The binder covers an exposed strand of its target, an Asp23/Gls24 family envelope stress response protein from Micrococcales, along with a neighbouring arginine-bearing helix and a loop. Every structure and binding effect described here comes from computation, not measurement.

Target sequence: MSETSPAQTTPPLGSAPDAGSAPRDDQVDRVRRDVASALLAEPGVLRLEPTLATMVRAWSTAPAPDELVRVTTTGGTVDVAVHLAVQGEEARLVAHRARAAVRRLVVEHGHVPGSVEVSVLTVEPAQVPEAVG

Starting minibinder: SNLDGFSEAEVNAIIERLYVEYQRENPDADPGRSFYAALYGASKDGDIFTVIAEDDDGVKKTYRFRYVDGELVFISMEELN

Structure prediction before any mutation:
């Protein structure tokens, strides 16, 4: 059988010859939705920031959370970028957990992860009375 | 947010420039694996952008850039105490 390494059998029908295959648009959409949901559930993540959205600016239109996650494909890998607001935990710790969660999700969807870029644009203190200020 | 007064394009330029500075500061890092930056503040004074950022080392740094022809040019970095 397909042993794993270079032919990462992995099971999916086209896996062995898929080294150069890019995911289809519906597969990318699923990754984007699941990444958005998982990151919003991570401790310390207050919100996803809209700086990666490509939406037209409108007074009443806010982007859906999945529109705030950038997923692109390069050479058969899936690259993810996201901008976060963090509250109540250290930004570095939250970012490390976020990167690991995203990478795991990409693998669970059957894709090869490329870069995962996490930037924390807003850091808010915990709201407990003992916080600074 | 910490980036009031910056357009989305300017924020993305800041993030991309911080990635360049991260690579310069960390030449052994694996650039294809991941990148992290946390912004604690940013301001403009004319074409000078001042950015307070933390990277994987956990050290907050103040970067100053000049906005020239749509790009950020590094001026200085100093670590915050």
């Amino acid at each position: 059988m397909s042993e794993t390494s270079p032919a990462q059998t992995t099971p999916p029908l086209g896996s062995a010859p898929d080294a150069g295959s890019a995911p289809r648009d519906d597969q990318v959409d699923r990754v984007r939705r699941d990444v958005a949901s998982a990151l919003l559930a991570e401790p310390g993540v207050l919100r996803l920031e809209p700086t990666l959205a490509t939406m037209v600016r409108a007074w009443s239109t806010a982007p859906a959370p999945d529109e705030l996650v950038r997923v692109t494909t390069t050479g058969g890998t899936v690259d993810v970028a996201v901008h976060l607001a963090v509250q109540g935990e250290e930004a570095r710790l939250v970012a490390h957990r976020a990167r690991a969660a995203v990478r795991r999700l990409v693998v669970e969807h059957g894709h090869v992860p490329g870069s995962v870029e996490v930037s924390v644009l807003t850091v808010e203190p915990a709201q407990v009375p003992e916080a600074v200020g | 947010s910490n980036l009031d007064g910056f357009s989305e394009a300017e924020v993305n330029a800041i993030i991309e420039r911080l990635y360049v500075e991260y690579q310069r500061e960390n030449p052994d890092a694996d650039p294809g694996r991941s990148f992290y930056a946390a912004l604690y503040g940013a301001s403009k004074d004319g074409d000078i952008f001042t950015v307070i950022a933390e990277d994987d080392d956990g050290v907050k740094k103040t970067y100053r850039f000049r906005y020239v022809d749509g790009e950020l040019v590094f001026i200085s970095m100093e670590e915050l105490n």

At the outset, the binder's first strand pairs through its backbone with target V116, V118 and V120. Its first helix lies against target T51, S119 and L121, while binder Y36 and D56 reach the target helix around R92 and R99. Each design is compared with the parent sequence, the best one so far.

## Design 1: E8Y/Y36F

What happens with E8Y in the binder's first helix and Y36F in its first strand?

Result: Predicted affinity falls sharply, and the model cannot place the binder reliably. In the parent sequence, E8 rests on target T51, while Y36 lies against target A91, R92, A95 and R99 and hydrogen-bonds to the R92 backbone. Phenylalanine lacks Y36's hydroxyl, and tyrosine adds bulk at position 8. Either could be responsible.

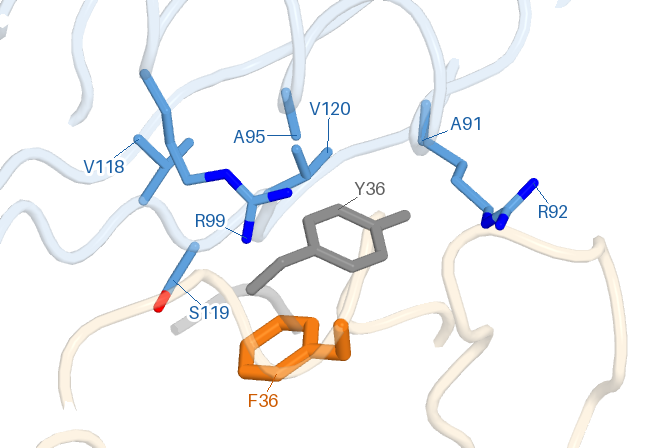
Y36F, overlaid on the parent pose near target R92, A95 and R99, with the old side chain gray, the new one orange and target residues blue. These views use one predicted model apiece and draw its polar contacts as dashes; some don't hold up in repeat predictions, and the text doesn't count them.

## Design 2: I15L/A37I

How does the binder take I15L in the helix and A37I in the first strand?

Result: The pair is predicted to be beneficial, and this becomes the parent sequence. L15 keeps the contacts with target S119 and L121 and adds H83. I37 retains the backbone hydrogen bonds to target V118 and V120. Branched isoleucine favors strands and leucine favors helices, so either change might steady the binding surface.

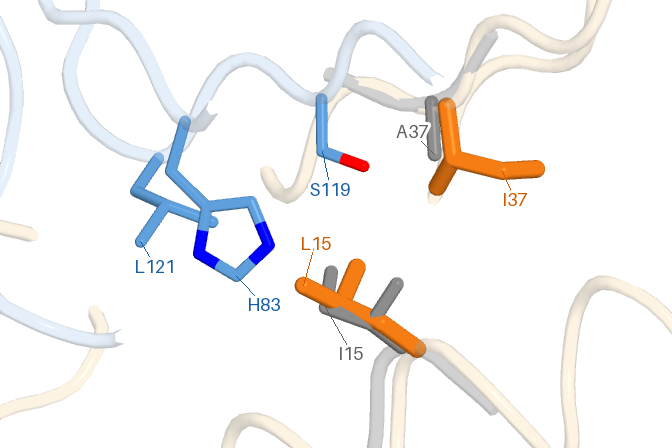
I15L/A37I with target H83, S119 and L121.

## Design 3: E54R

What does a charge reversal, E54R, do in the binder's second strand?

Result: It is predicted to be strongly deleterious, leaving no trustworthy pose. E54 only grazes target R92, but an arginine here would bring like charges together, a plausible source of repulsion.

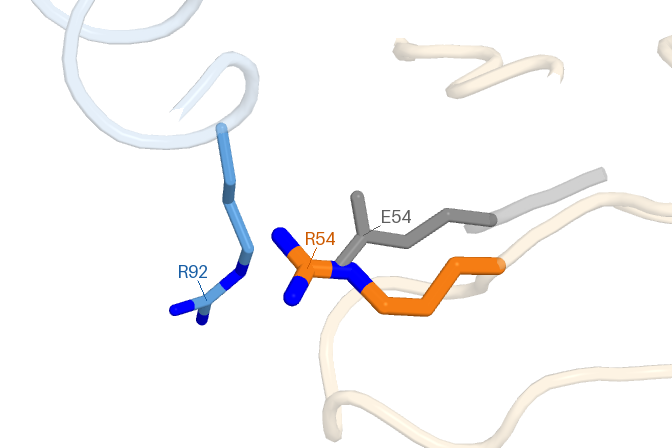
E54R, overlaid on the parent pose beside target R92.

## Design 4: D55G

Does removing the next side chain, with D55G, matter?

Result: The change is predicted to be neutral and is not kept. Aspartate and glycine both just brush target R92, suggesting that this acid contributes little.

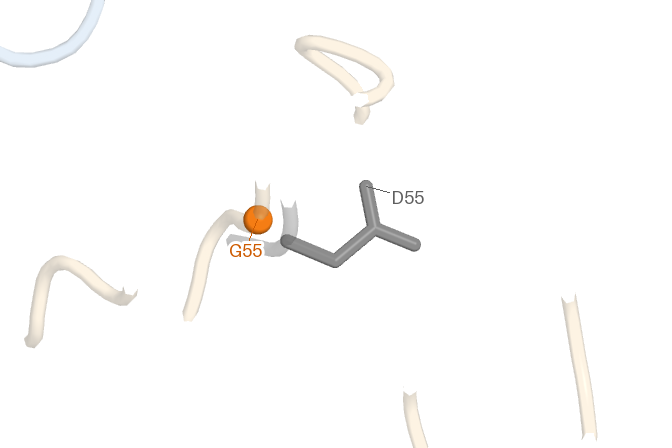
D55G, with no target residue near enough to draw.

## Design 5: R33Y

What follows from R33Y, in the loop before the binder's first strand?

Result: This design is predicted to bind more weakly. Neither residue holds a steady contact with the target. Binder N12 gains contact with target T51, but binder F35 loses its backbone hydrogen bonds to target V116 and V118. The ring may disturb the nearby strand indirectly.

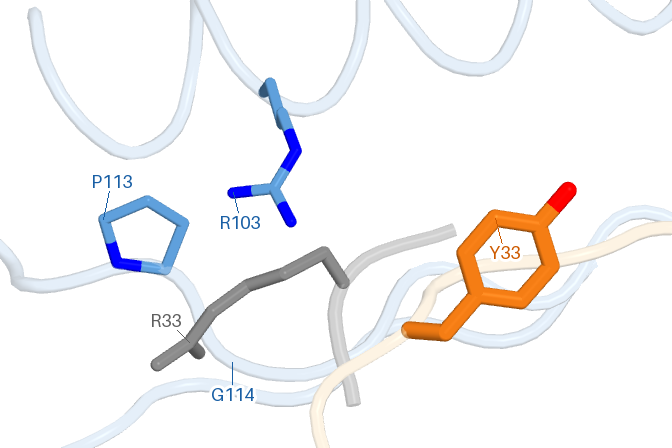
R33Y near target R103, P113 and G114.

## Design 6: R33Q/A38K

What about R33Q in that loop, joined by A38K in the first strand?

Result: By the model, this design is far less likely to bind, and its placement is uncertain. R33 has no stable partner, while A38 lightly touches target A91 and V120. A long, charged lysine may fit poorly beside these nonpolar residues, though the pair does not isolate it.

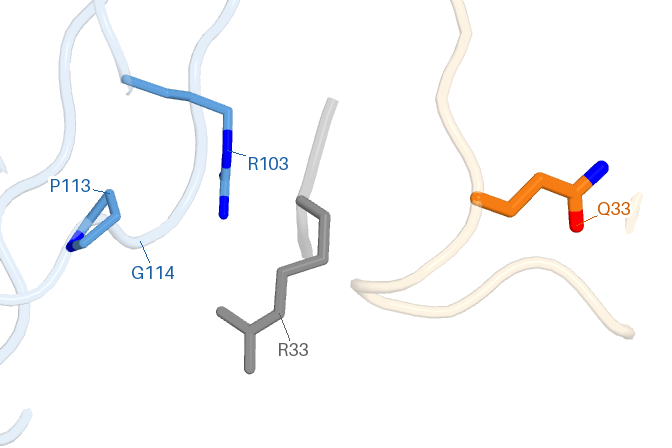
R33Q, overlaid on the parent pose near target R103, P113 and G114.

## Design 7: E8Y

How does the helix change E8Y fare alone?

Result: It is predicted to be harmful. Y8 leaves target T51 for P50 and M55. Binder N12 picks up target L52 but loses its hydrogen bond to the T51 backbone, and binder V11 also loses T51. The ring seems to shift the helix on this loop. The loss is milder than in design 1, hinting that Y36F also hurt there, although the parent sequences differ.

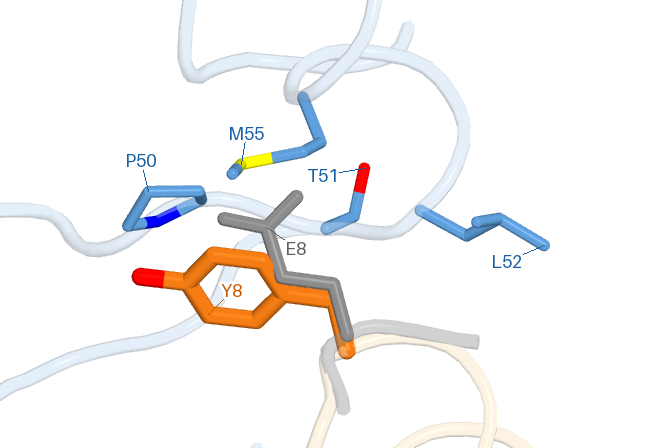
E8Y beside target P50, T51, L52 and M55.

## Design 8: A38F/D56W

What do two aromatics do, A38F in the first strand and D56W in a loop?

Result: Predicted affinity drops steeply, with no dependable pose. D56 hydrogen-bonds to target R92 through its backbone, also bonds to target H96, and forms a salt bridge with target R99. Tryptophan cannot supply that charge, and F38 may crowd target A91 and V120. Their shares of the loss cannot be separated.

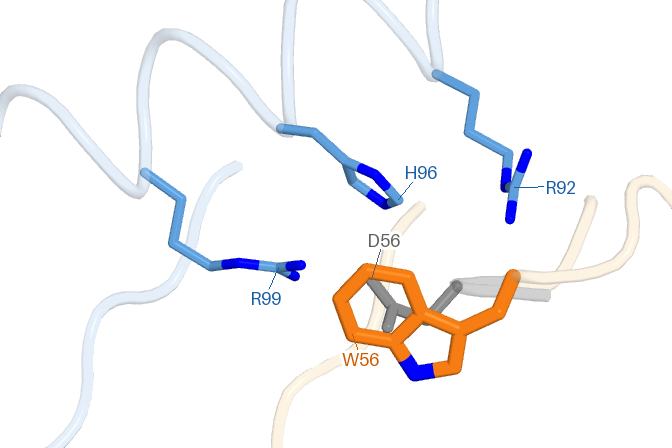
D56W, overlaid on the parent pose by target R92, H96 and R99.

## Design 9: Y40W

What comes of enlarging the ring in the first strand with Y40W?

Result: The change is predicted to be deleterious. Tryptophan lies on target V123 just as tyrosine does, but binder V11 loses contact with target L121. The larger ring may nudge the binder without finding a new partner.

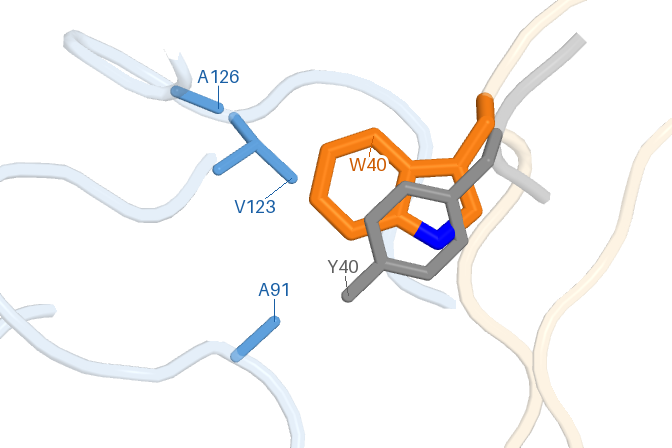
Y40W with target A91, V123 and A126.

## Design 10: Y19K

How does Y19K, further along the helix, affect the design?

Result: Predicted affinity rises, and the change enters the parent sequence. Y19 has no lasting target contact, whereas K19 lies against target E117 and forms a salt bridge with it. Binder N2 also gains target L121. These gains apparently outweigh the loss of binder F35's backbone bond to target V116 and the approach of binder E16 to the like-charged E117.

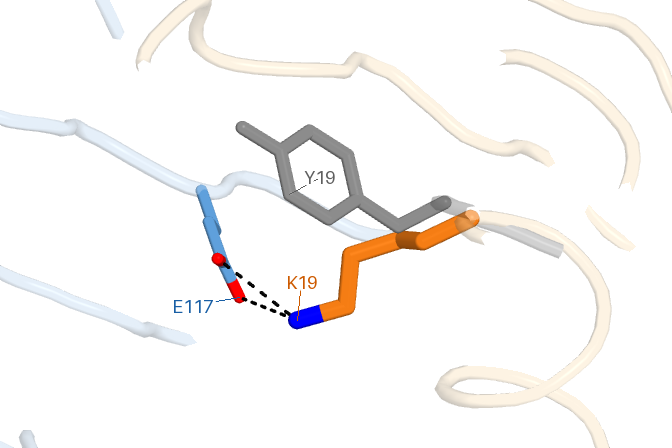
Y19K beside target E117.

## Design 11: E8D

What does shortening the helix acid with E8D do?

Result: The design is predicted to bind more tightly and becomes the parent sequence. D8 still rests on target T51, and binder N2 gains a hydrogen bond to the backbone of target L121. A compact side chain may let this end of the binder settle better, consistent with the poor showing of tyrosine.

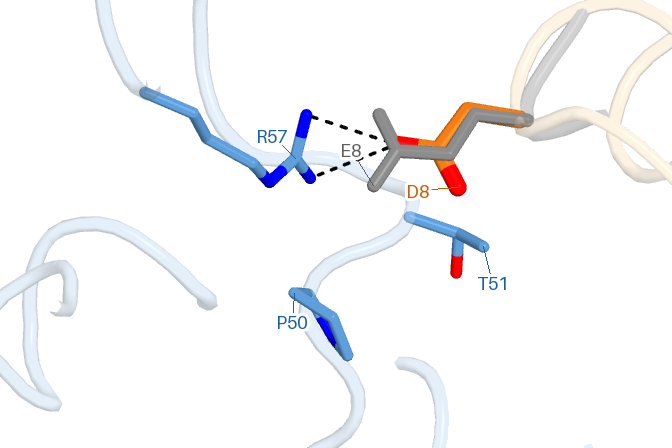
E8D near target P50, T51 and R57.

## Design 12: L15I

What if L15I restores the helix's original isoleucine?

Result: The reversal is predicted to be harmless but brings no gain, so L15 stays. Both residues touch target H83, S119 and L121. Binder F35 regains contact with target E117 and backbone bonds to target V116 and V118, to no evident benefit. This points to A37I as the useful change in design 2, though the background has since changed.

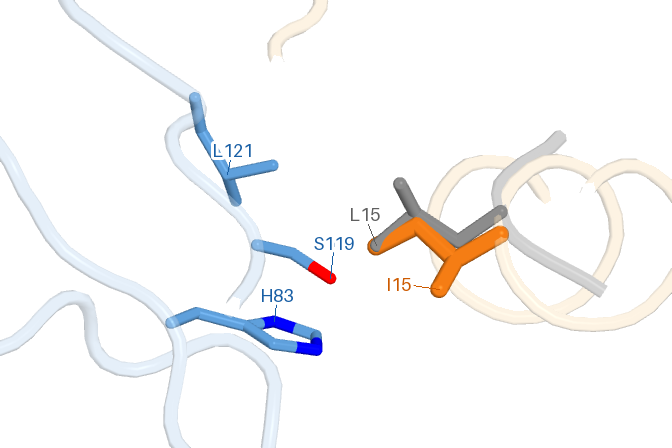
L15I against target H83, S119 and L121.

## Design 13: V11D

How does the helix respond to an acid, V11D?

Result: The change is predicted to be very harmful, and no reliable complex emerges. V11 sits against target T51 and L121. Aspartate would probably pay heavily to shed water in this largely nonpolar spot.

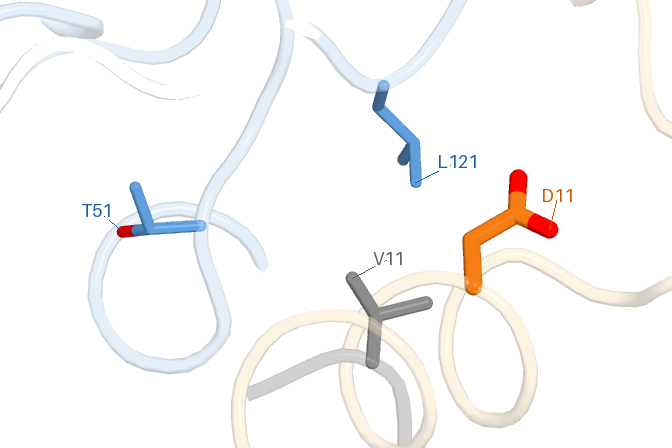
V11D, shown with target T51 and L121.

## Design 14: R33Q

What does the loop change R33Q do by itself?

Result: Predicted affinity is about the same, and R33 stays. Neither side chain engages the target steadily. The charge seems dispensable, which makes A38K the likelier cause of the loss in design 6.

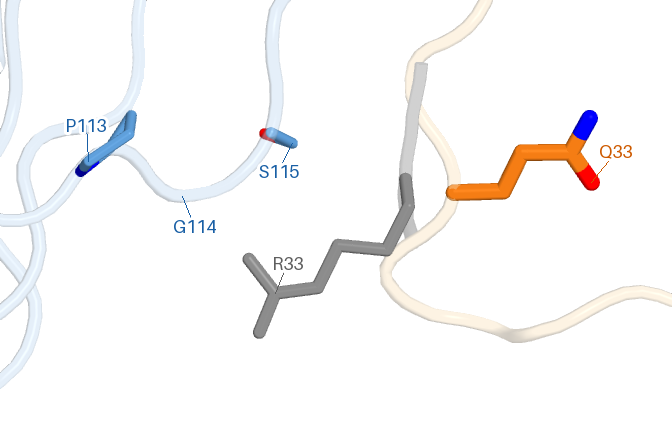
R33Q near target P113, G114 and S115.

## Design 15: S1L

What is the effect of S1L at the binder's N terminus?

Result: It is predicted to be neutral and is not carried forward. Serine skims target L121 and T122, and leucine adds only glancing contact with target R47 and E49. Binder F35 recovers its backbone bonds and binder I37 meets target S119, so extra contacts need not improve a prediction.

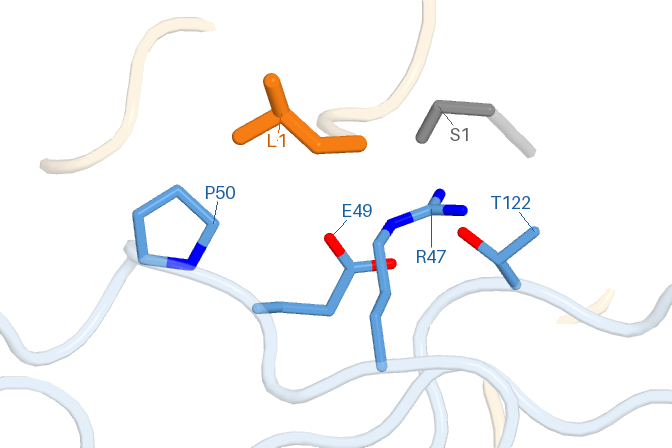
S1L near target R47, E49, P50 and T122, with the old binder overlaid on the new pose.

## Design 16: D8Q/R33S

How do D8Q in the helix and R33S in the loop work together?

Result: The model makes this design less likely to bind, so neither change is kept. Q8 stays on target T51 and S33 grazes target S115, but binder V11 loses target L121. A longer, uncharged residue at position 8 may undo aspartate's advantage, although R33S could contribute.

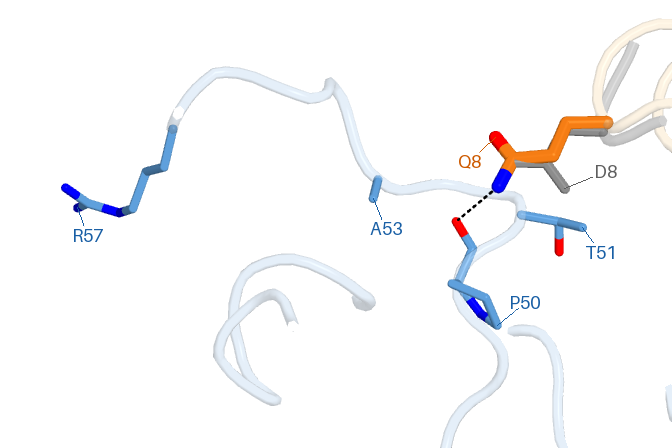
D8Q near target P50, T51, A53 and R57.

## What the target wants

The best design is design 11, carrying E8D/I15L/Y19K/A37I. It is predicted to bind much more tightly than the start, with a confidently modelled interface.

Final sequence: SNLDGFSDAEVNAILERLKVEYQRENPDADPGRSFYIALYGASKDGDIFTVIAEDDDGVKKTYRFRYVDGELVFISMEELN

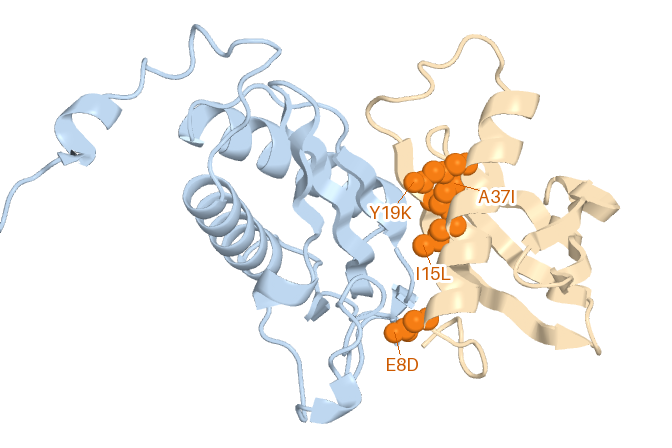
The final complex, with the target pale blue, the binder pale orange and the side chains that differ from the start as orange spheres.

The predictions favor a binder strand that pairs with target V118 and V120, here through the backbones of I37 and L39, with small A38 between them and tyrosine at position 40 on target V123. On the binder helix, they favor a short acid at 8 by target T51, nonpolar valine at 11 and leucine or isoleucine at 15 over target L121, and lysine at 19 for target E117. Binder N12 and N2 add hydrogen bonds to the target backbone at T51 and L121.

Facing the target helix, the favored binder keeps Y36 and the acids E54 and D56, near target R92 and R99, though positions 36, 38 and 56 were changed only in pairs. The predictions argue against an acid at binder position 11, arginine at 54, tyrosine at 8 or 33, tryptophan at 40 and, less certainly, large side chains at 38.